Editing a nanobody against Campylobacter Cas2

The target is the CRISPR-associated endoribonuclease Cas2 from Campylobacter.

Target sequence: MRYLICYDIENSKNRTKLFERLKDFGLLAVQKSVFYGELSRADKLAIKELLSKYCAKSDKAIIASVNLDFNDTLGYTKECFESKIYEII

Starting nanobody, numbered sequentially along the chain: EVQLQESGGGLVQAGGSLRLSCAASGRTSSIRLVGWFRQAPGKEREFVAEITWTASITYYADSVKGRFTISRDNAKNTVYLQMNSLKPEDTAVYYCAAKAKGKQGFAYWGQGTQVTVSS

The two are predicted to dock like this:
């Protein structure tokens, strides 16, 4: 199932650490503090724990279940999205 | 890269138990998640259970929840599937598979182990 993960974290060290941890999941960093890609249920739960660890009380984050239509995007190449999204399960 | 080998399959009567093992070798530091899948003859491969490598977060298919337990031995690079209260519909070839850091999908697959549950 595909997700967007968005976060707003004030502390720059925590923001950097979370960014590096999210890359381990093979997600696409589609914008600053926005990741997109395929997650299993255990992956989603692990990301919820990471968000809890790196978000302070005033920080915010969203995990949204969504399928992006490439035709609704601007500034992205189809090849980038397809190669990362269609990896074998 | 990463090699996975299943063991522990066999024949068991309904209501019985088996423990499957998935031994990982090679670049095991790259593993971030291990899952179990199964495939019965003439059916599509289906998800059974998964566990994260470091945080020990688990998830189960509804059909096995409460009967199967996935676990990991920190020292042995091995993931287990404890299967209790087995039913004939659990009969399948069971595969372990792994996701690597930086990848979304299961890139590494074992050869499978047969589990047969007789009624």
């Amino acid at each position: 199932m595909r997700y967007l993960i968005c976060y707003d974290i004030e502390n720059s060290k925590n923001r950097t650490k979370l960014f590096e941890r999210l890359k381990d999941f093979g997600l696409l960093a589609v914008q600053k503090s926005v990741f997109y890609g395929e997650l299993s249920r255990a992956d989603k739960l692990a990301i919820k724990e990471l968000l809890s660890k790196y978000c302070a009380k005033s920080d915010k984050a969203i995990i949204a279940s969504v399928n992006l239509d490439f035709n609704d995007t601007l500034g992205y190449t189809k090849e980038c999205f397809e190669s990362k999204i269609y990896e074998i399960i | 890269e990463v090699q996975l080998q299943e063991s522990g399959g066999g024949l068991v009567q309904a209501g019985g138990s088996l423990r499957l093992s998935c031994a990982a070798s090679g670049r095991t530091s790259s593993i971030r998640l291990v899952g179990w899948f199964r495939q019965a003859p003439g059916k599509e491969r289906e998800f059974v259970a998964e566990i994260t490598w470091t945080a020990s977060i688990t998830y189960y298919a509804d059909s096995v929840k409460g009967r199967f337990t996935i676990s990991r031995d920190n020292a042995k690079n091995t993931v287990y599937l404890q299967m209790n209260s087995l039913k004939p519909e659990d009969t399948a070839v069971y595969y372990c598979a792994a996701k690597a850091k930086g990848k979304q999908g299961f890139a590494y697959w074992g050869q499978g182990t047969q589990v047969t549950v007789s009624s």

Every structure and every verdict of stronger or weaker binding here comes from computation, and none from measurement.

1. What happens when Arg32Gly and Leu33Tyr are made in the nanobody's CDR1? Prediction: binding is much weaker, and the starting nanobody remains the parent sequence. Arg32 forms a salt bridge with target Asp43, hydrogen-bonds to the backbone of target Asp24 and Phe25, and packs against Phe25, while Leu33 only grazes the target. The mutant has no reliable pose. Losing arginine's charge and reach is a likely cause, though the bulky tyrosine may contribute.

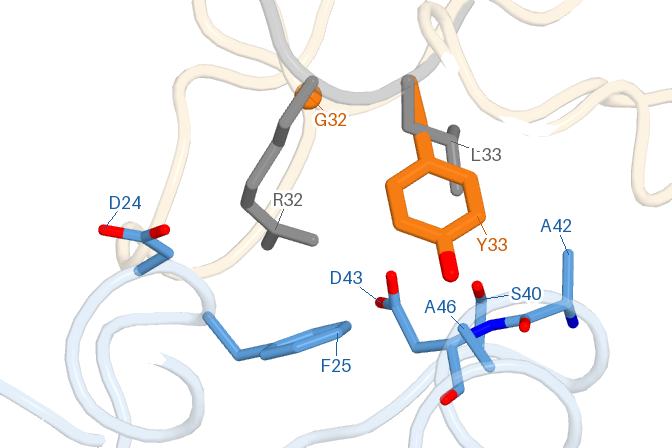
Arg32Gly and Leu33Tyr are overlaid on the parent's pose near target Asp24, Phe25 and Asp43, with old side chains gray, new ones orange and target residues blue. Throughout, dashed lines are the polar contacts of just the one model drawn; the text goes by what most predictions agree on, which may be fewer bonds.

2. How does the nanobody fare with Thr54Asp in CDR2 and Ala107Gly in CDR3? Prediction: binding is stronger, and this mutant becomes the parent sequence. Position 54 makes no steady contact before or after. Gly107 brushes target Tyr86 and Ile88, where alanine had no steady contact, and binder Tyr59 loses its hydrogen bond to target Arg41. These contacts do not explain the gain.

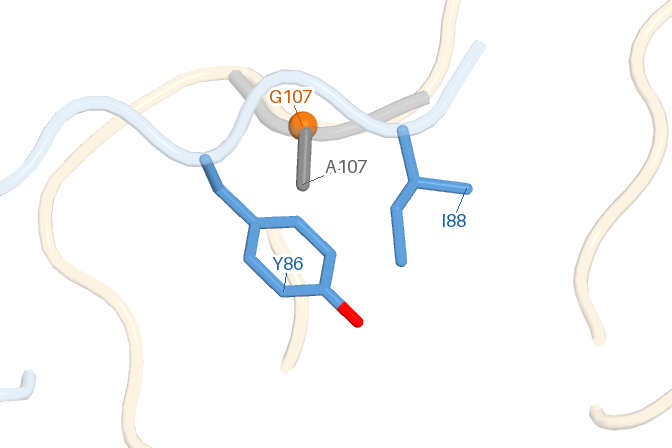
Ala107Gly is shown with target Tyr86 and Ile88.

3. What follows from Glu50Tyr in CDR2 together with Tyr108Lys in CDR3? Prediction: binding weakens, so neither edit is kept. Glu50 hydrogen-bonds to target Ser40 and the backbone of Arg41 and Ala42. Tyr50 instead meets target Asp24 and Phe25 in a different pose, while Lys108 loses tyrosine's faint touch on target Ile88. An aromatic ring probably cannot replace the carboxylate's hydrogen bonds in the original arrangement.

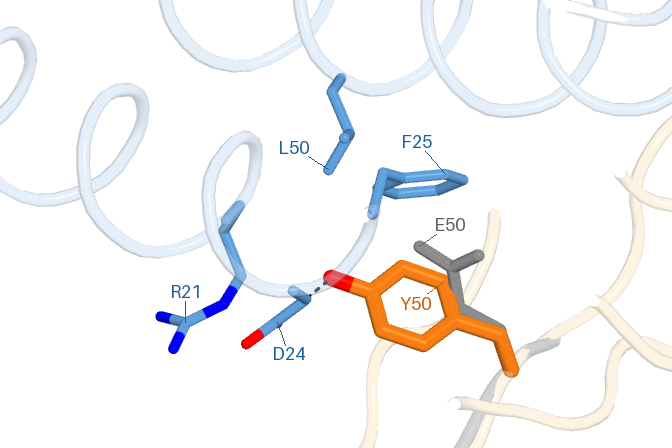
Glu50Tyr is shown near target Asp24 and Phe25, with the parent overlaid on the mutant's pose.

4. What is the effect of Ile57Tyr in CDR2 with Lys99Asn in CDR3? Prediction: binding is far weaker, and the parent sequence stands. Ile57 lies against target Ala42, Leu45, Ala46 and Glu49, and Lys99 forms a salt bridge with target Asp43. No dependable pose emerges for the mutant. Tyrosine may crowd the helix, and neutral asparagine cannot pair charges, so either edit could be responsible.

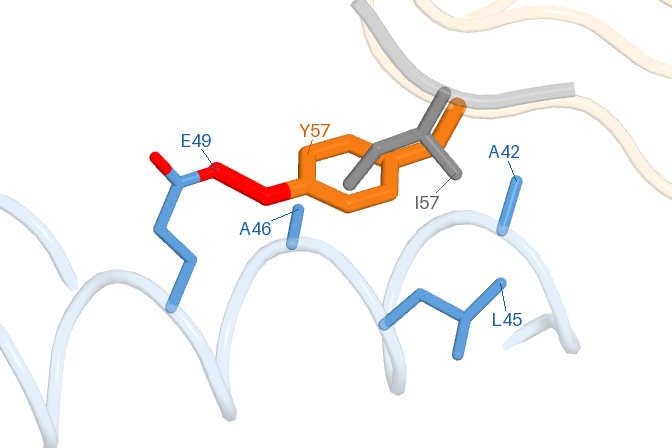
Ile57Tyr is shown with target Ala42, Leu45, Ala46 and Glu49.

5. How do the CDR3 edits Phe106Asp and Gly107Arg affect binding? Prediction: it becomes much weaker, and both are dropped. The original residues lightly touch target Tyr86, with Gly107 also brushing Ile88. Asp106 has no steady contact, and Arg107 merely grazes target Ser40. Binder Gln104 shifts a hydrogen bond from the backbone of target Gly26 to that of Phe25. Such small changes hardly explain the loss, although the two new charges might disturb the loop's shape.

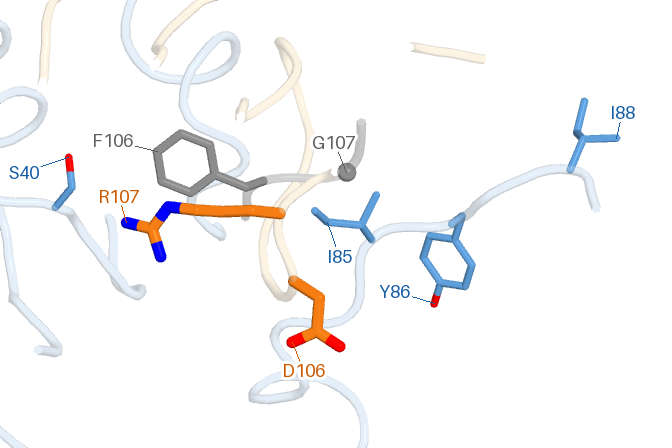
Phe106Asp and Gly107Arg are shown with target Ser40, Ile85, Tyr86 and Ile88.

6. What comes of Ala55Met in CDR2 and Lys103Phe in CDR3? Prediction: stronger binding, and both edits enter the parent sequence. Ala55 has no steady contact, whereas Met55 reaches target Ala46, Glu49 and Leu50. Lys103 packs against target Tyr86, and Phe103 extends this across Lys84 to Glu87. Binder Thr52 and Lys101 also gain packing against target Ala42 and Asp24, respectively, while binder Glu50 loses its bond to the target's Arg41 backbone. Added nonpolar contact plausibly helps, but the credit cannot be divided.

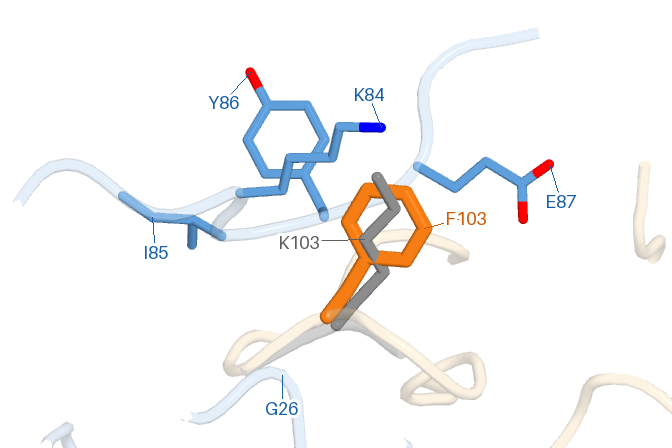
Lys103Phe is shown with target Lys84, Ile85, Tyr86 and Glu87.

7. What do Gly102Tyr and Gln104Leu do in CDR3? Prediction: they weaken binding and are not retained. Tyr102 keeps glycine's backbone hydrogen bond with target Asp24 and adds packing on Lys23 and Asp24. Leu104 retains some packing and a backbone bond with target Lys84, but lacks glutamine's hydrogen bonds to target Ser83 and the backbone of Gly26 and Glu38. The missing amide probably costs more than the new packing returns.

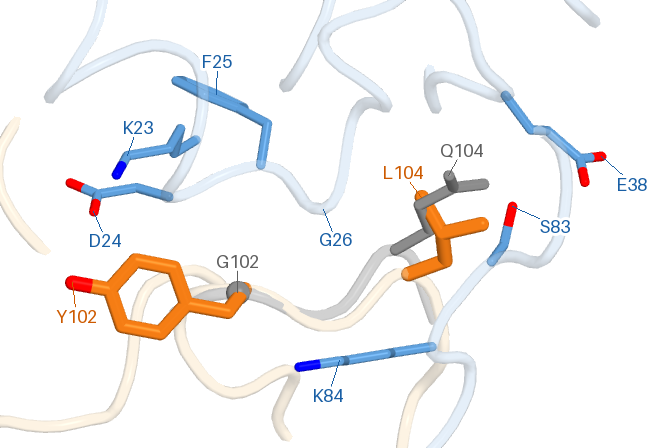
Gly102Tyr and Gln104Leu are shown with target Lys23, Asp24, Gly26, Glu38 and Lys84.

8. Where does Tyr59Ile in CDR2, paired with Gly102Pro in CDR3, leave the design? Prediction: binding is weaker, and the parent sequence is unchanged. Ile59 still packs on target Arg41 and adds Ala42. Proline has no backbone NH to donate, and glycine's hydrogen bond with target Asp24 gives way to glancing contacts. Binder Lys65 also approaches the like-charged target Arg41, and binder Met55 leaves target Leu50. Any of these may contribute.

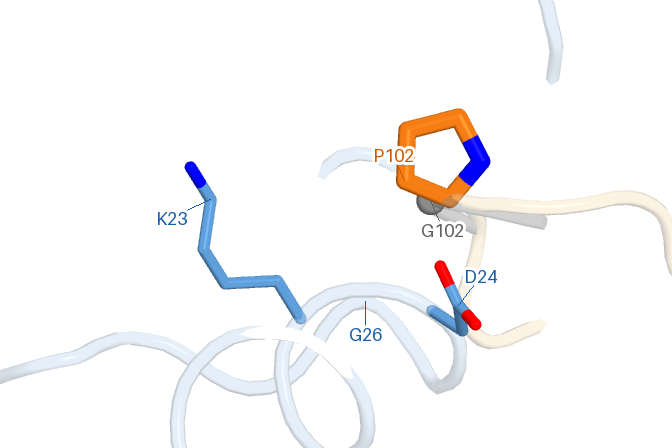
Gly102Pro is shown with target Lys23, Asp24 and Gly26.

9. What results from Thr58Ser in CDR2 and Gly105Arg in CDR3? Prediction: binding strengthens, making this mutant the parent sequence. Position 58 just brushes target Leu45 either way. Arg105 trades glycine's backbone hydrogen bond with target Ile85 for packing and a salt bridge with target Glu38. That charge pair may outweigh both the nearby positive charge of target Arg2 and binder Ile57's lost packing on target Ala42.

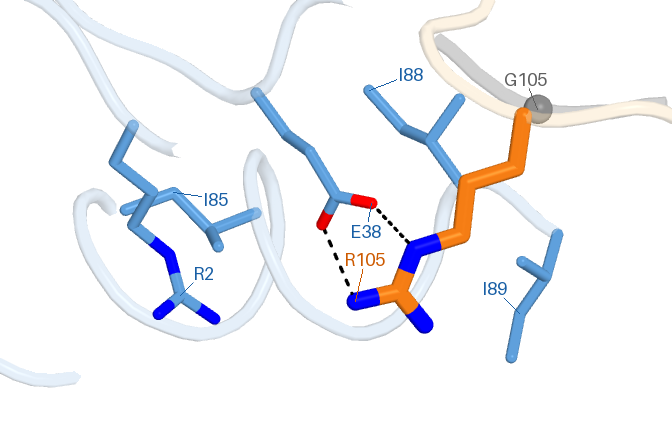
Gly105Arg is shown with target Arg2, Glu38 and Ile85.

10. How does binding respond to Thr52Ile and Ile57Val in CDR2? Prediction: it stays about the same, and the parent sequence is retained. Ile52 adds target Ala46 to threonine's contact with Ala42. The shorter Val57 keeps target Leu45 and Ala46 but exchanges Glu49 for Ala42. Binder Asp54 gains a salt bridge with target Arg21, without net benefit. This helix face seems to accept modest changes among branched side chains.

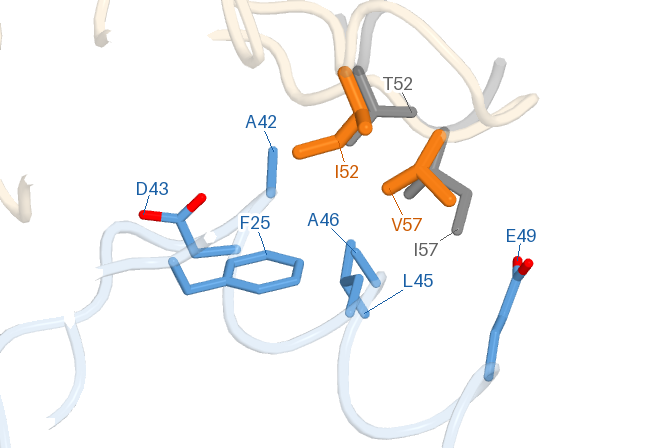
Thr52Ile and Ile57Val are shown with target Ala42, Leu45, Ala46 and Glu49.

11. What about Glu50Ile with Thr52Met, both in CDR2? Prediction: binding is much weaker, and the edits are discarded. In the parent sequence both positions pack on target Ala42, and Glu50 hydrogen-bonds to its backbone and to target Ser40. The mutant yields no trustworthy pose. Isoleucine's side chain cannot make those bonds, which is a plausible cause, though methionine may also fit poorly.

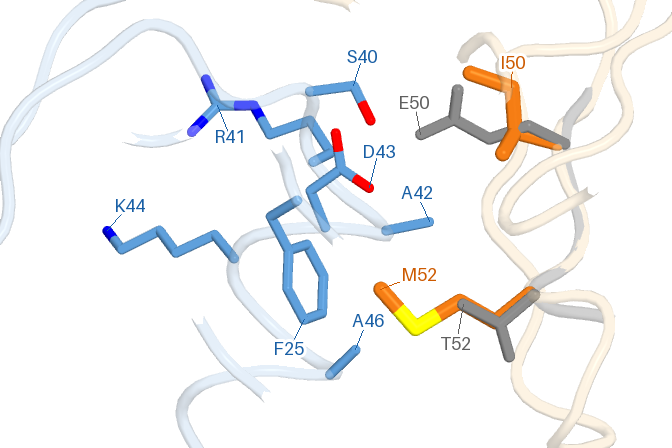
Glu50Ile and Thr52Met are overlaid on the parent's pose near target Ser40, Arg41 and Ala42.

12. How does CDR3 take Phe103Gly and Gln104Trp? Prediction: weaker binding results, and neither is carried forward. In the current parent sequence Phe103 only skims target Asp24 to Gly26, as does Gly103. Trp104 packs on target Glu38 and Glu87 and hydrogen-bonds to Glu87, but gives up glutamine's bonds to the backbone of target Gly26 and Glu38. Binder Arg105 loses its salt bridge with target Glu38 too, suggesting that the large ring disrupts the local polar network.

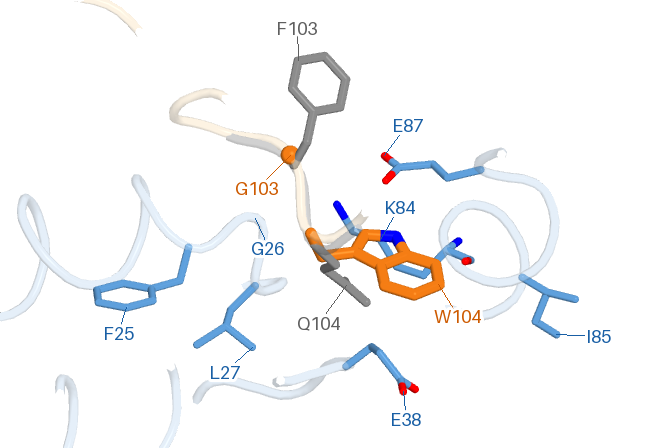
Phe103Gly and Gln104Trp are shown with target Gly26, Glu38 and Glu87.

13. What is expected of Arg32Lys and Leu33Val in CDR1? Prediction: much weaker binding, so the parent sequence stays. Lys32 packs on target Asp24 and Phe25 but makes neither arginine's hydrogen bonds to their backbone nor its salt bridge with target Asp43. Val33, like leucine, has only marginal contact. Positive charge alone seems insufficient, perhaps because arginine's broad guanidinium group can engage several partners at once.

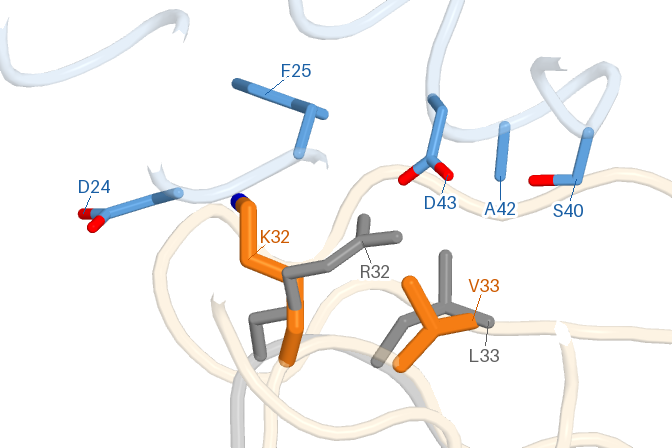
Arg32Lys and Leu33Val are shown with target Asp24, Phe25 and Asp43.

14. What change comes with Ala100Leu and Phe103Arg in CDR3? Prediction: binding is far weaker, and both are set aside. Position 100 grazes target Asp24 with either residue. Arg103 exchanges phenylalanine's light contacts for hydrogen bonds to the backbone of target Glu87 and Ile89. Meanwhile binder Arg32 gains packing on target Asp24 but loses its bond to the Phe25 backbone, and binder Gln104 leaves target Gly37. These shifts may matter, but do not clearly explain so large a loss.

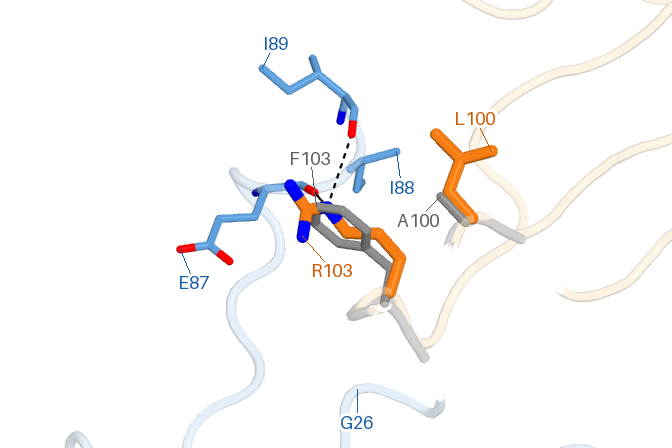
Ala100Leu and Phe103Arg are shown with target Gly26, Glu87 and Ile89.

15. How does Thr52Ile perform alongside Ser56Asp in CDR2? Prediction: binding is essentially unchanged, and so is the parent sequence. Ile52 again adds packing on target Ala46, and position 56 has no steady contact as serine or aspartate. Binder Asp54 again pairs with target Arg21, and binder Ile57 regains target Ala42. Extra contacts evidently need not improve the prediction.

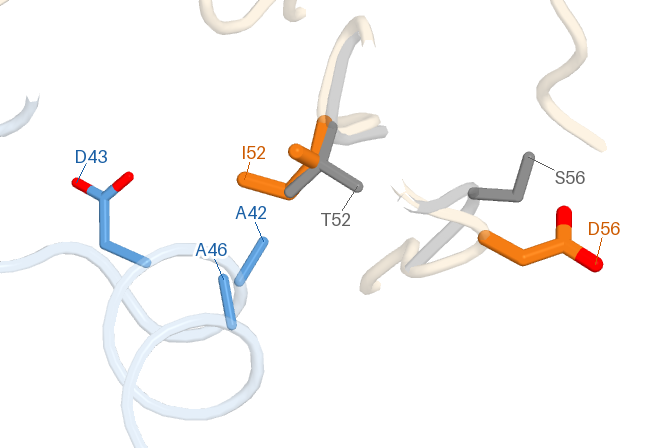
Thr52Ile and Ser56Asp are shown with target Ala42, Asp43 and Ala46.

16. And if Ser56Asp is combined with Ile57Val? Prediction: binding holds roughly level, and the edits are not adopted. Position 56 still lacks a steady partner, and Val57 once more swaps target Glu49 for Ala42 while keeping Leu45 and Ala46. Together, mutants 10, 15 and 16 suggest that all three of their edits are close to neutral.

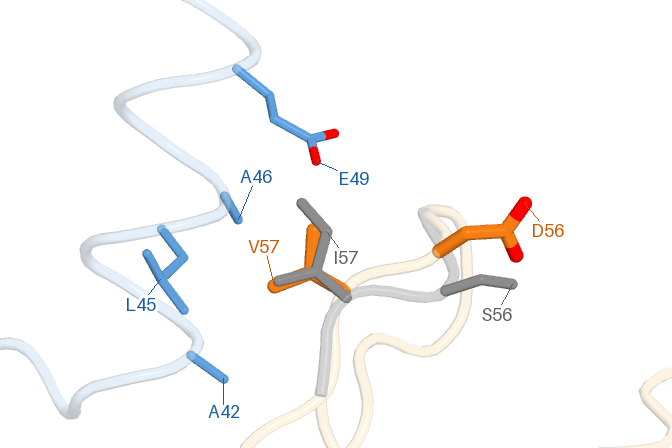
Ser56Asp and Ile57Val are shown with target Ala42, Leu45, Ala46 and Glu49.

17. What do the CDR2 edits Met55Glu and Tyr59His bring? Prediction: binding is much weaker, and the parent sequence carries on. Glu55 forms a salt bridge with target Arg21 but abandons methionine's packing on Ala46, Glu49 and Leu50. His59 preserves tyrosine's packing on target Arg41 and Ala42, while binder Arg105 stops packing on target Glu38. A carboxylate probably suits methionine's partly nonpolar, partly acidic patch poorly, though histidine may share the blame.

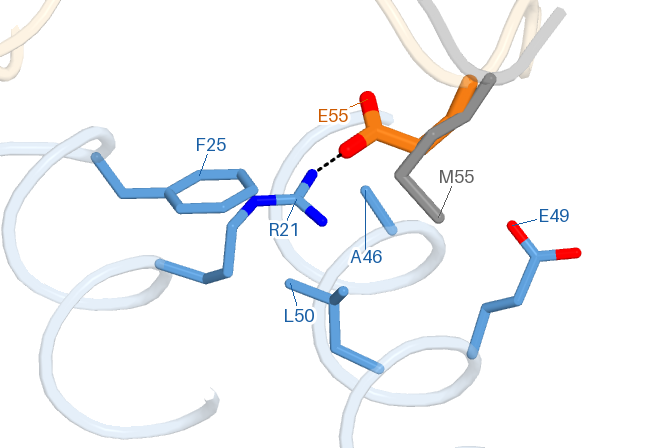
Met55Glu is shown with target Arg21, Ala46, Glu49 and Leu50.

18. How does Arg32Lys in CDR1 fare with Tyr59Met in CDR2? Prediction: binding weakens greatly, and neither edit is kept. Lys32 again lacks arginine's backbone bonds and its salt bridge with target Asp43. Met59 keeps target Arg41 and Ala42 and adds Leu45. Binder Ile57 regains target Ala42, and binder Arg105 loses packing on target Glu38. The echo of mutant 13 points toward Arg32Lys, although it is never tested alone.

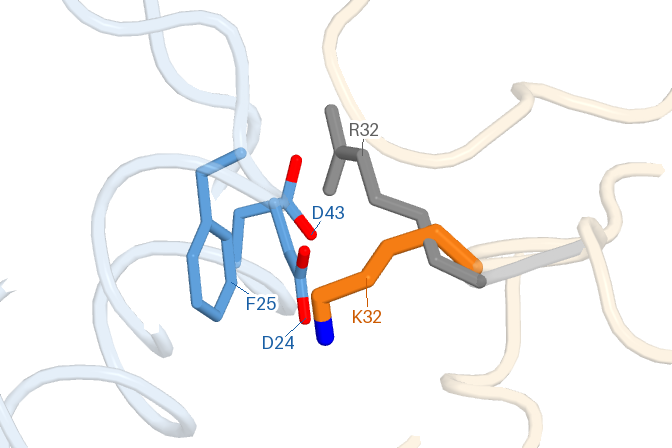
Arg32Lys is shown with target Asp24, Phe25 and Asp43.

19. What is the outcome of Leu33Ala in CDR1 and Glu50Asp in CDR2? Prediction: binding is far weaker, and both are rejected. Ala33 loses leucine's light contacts with target Ser40, Ala42 and Asp43. Asp50 still hydrogen-bonds to target Ser40, as binder Lys99 now does, but loses both the backbone bond and the packing at target Ala42. Aspartate may be one carbon too short, or leucine may help support the loop.

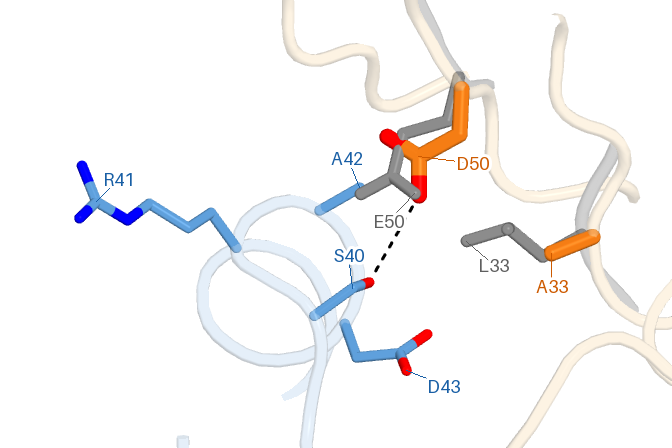
Leu33Ala and Glu50Asp are shown with target Ser40, Ala42 and Asp43.

The best design overall is mutant 9, which carries Thr54Asp, Ala55Met, Thr58Ser, Lys103Phe, Gly105Arg and Ala107Gly. Its predicted binding is much stronger than the starting nanobody's, and its interface is modelled with confidence.

Final sequence: EVQLQESGGGLVQAGGSLRLSCAASGRTSSIRLVGWFRQAPGKEREFVAEITWDMSISYYADSVKGRFTISRDNAKNTVYLQMNSLKPEDTAVYYCAAKAKGFQRFGYWGQGTQVTVSS

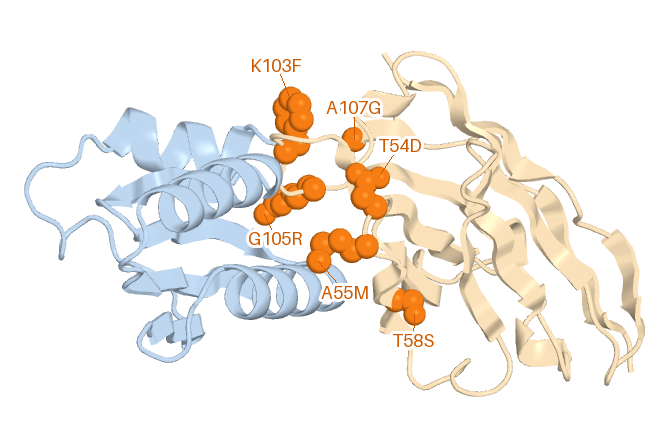
The whole final complex is shown with the target pale blue, the binder pale orange and side chains that differ from the start as orange spheres.

Against this target, the predictions favor polar side chains with the reach to meet specific partners. Binder position 32 suits arginine, linking target Asp43 to the backbone of Asp24 and Phe25, with Lys99 also pairing with Asp43. Position 50 suits glutamate, reaching target Ser40 and the Ala42 backbone. In CDR3, Gly102 bonds to the backbone of target Asp24, Gln104 to that of target Gly26 and Glu38, and Arg105 pairs with Glu38's charge.

Along the target helix from Arg41 to Leu50, the predictions favor close packing: methionine at binder position 55, isoleucine or valine at 57, threonine or isoleucine at 52, and tyrosine at 59. They disfavor mutants that shorten Arg32 or Glu50, replace Glu50 or Gln104 with hydrophobic residues, put proline at 102, or introduce charge at 55, 103, 106 or 107. Since every edit is tested with a partner, these preferences remain inferences.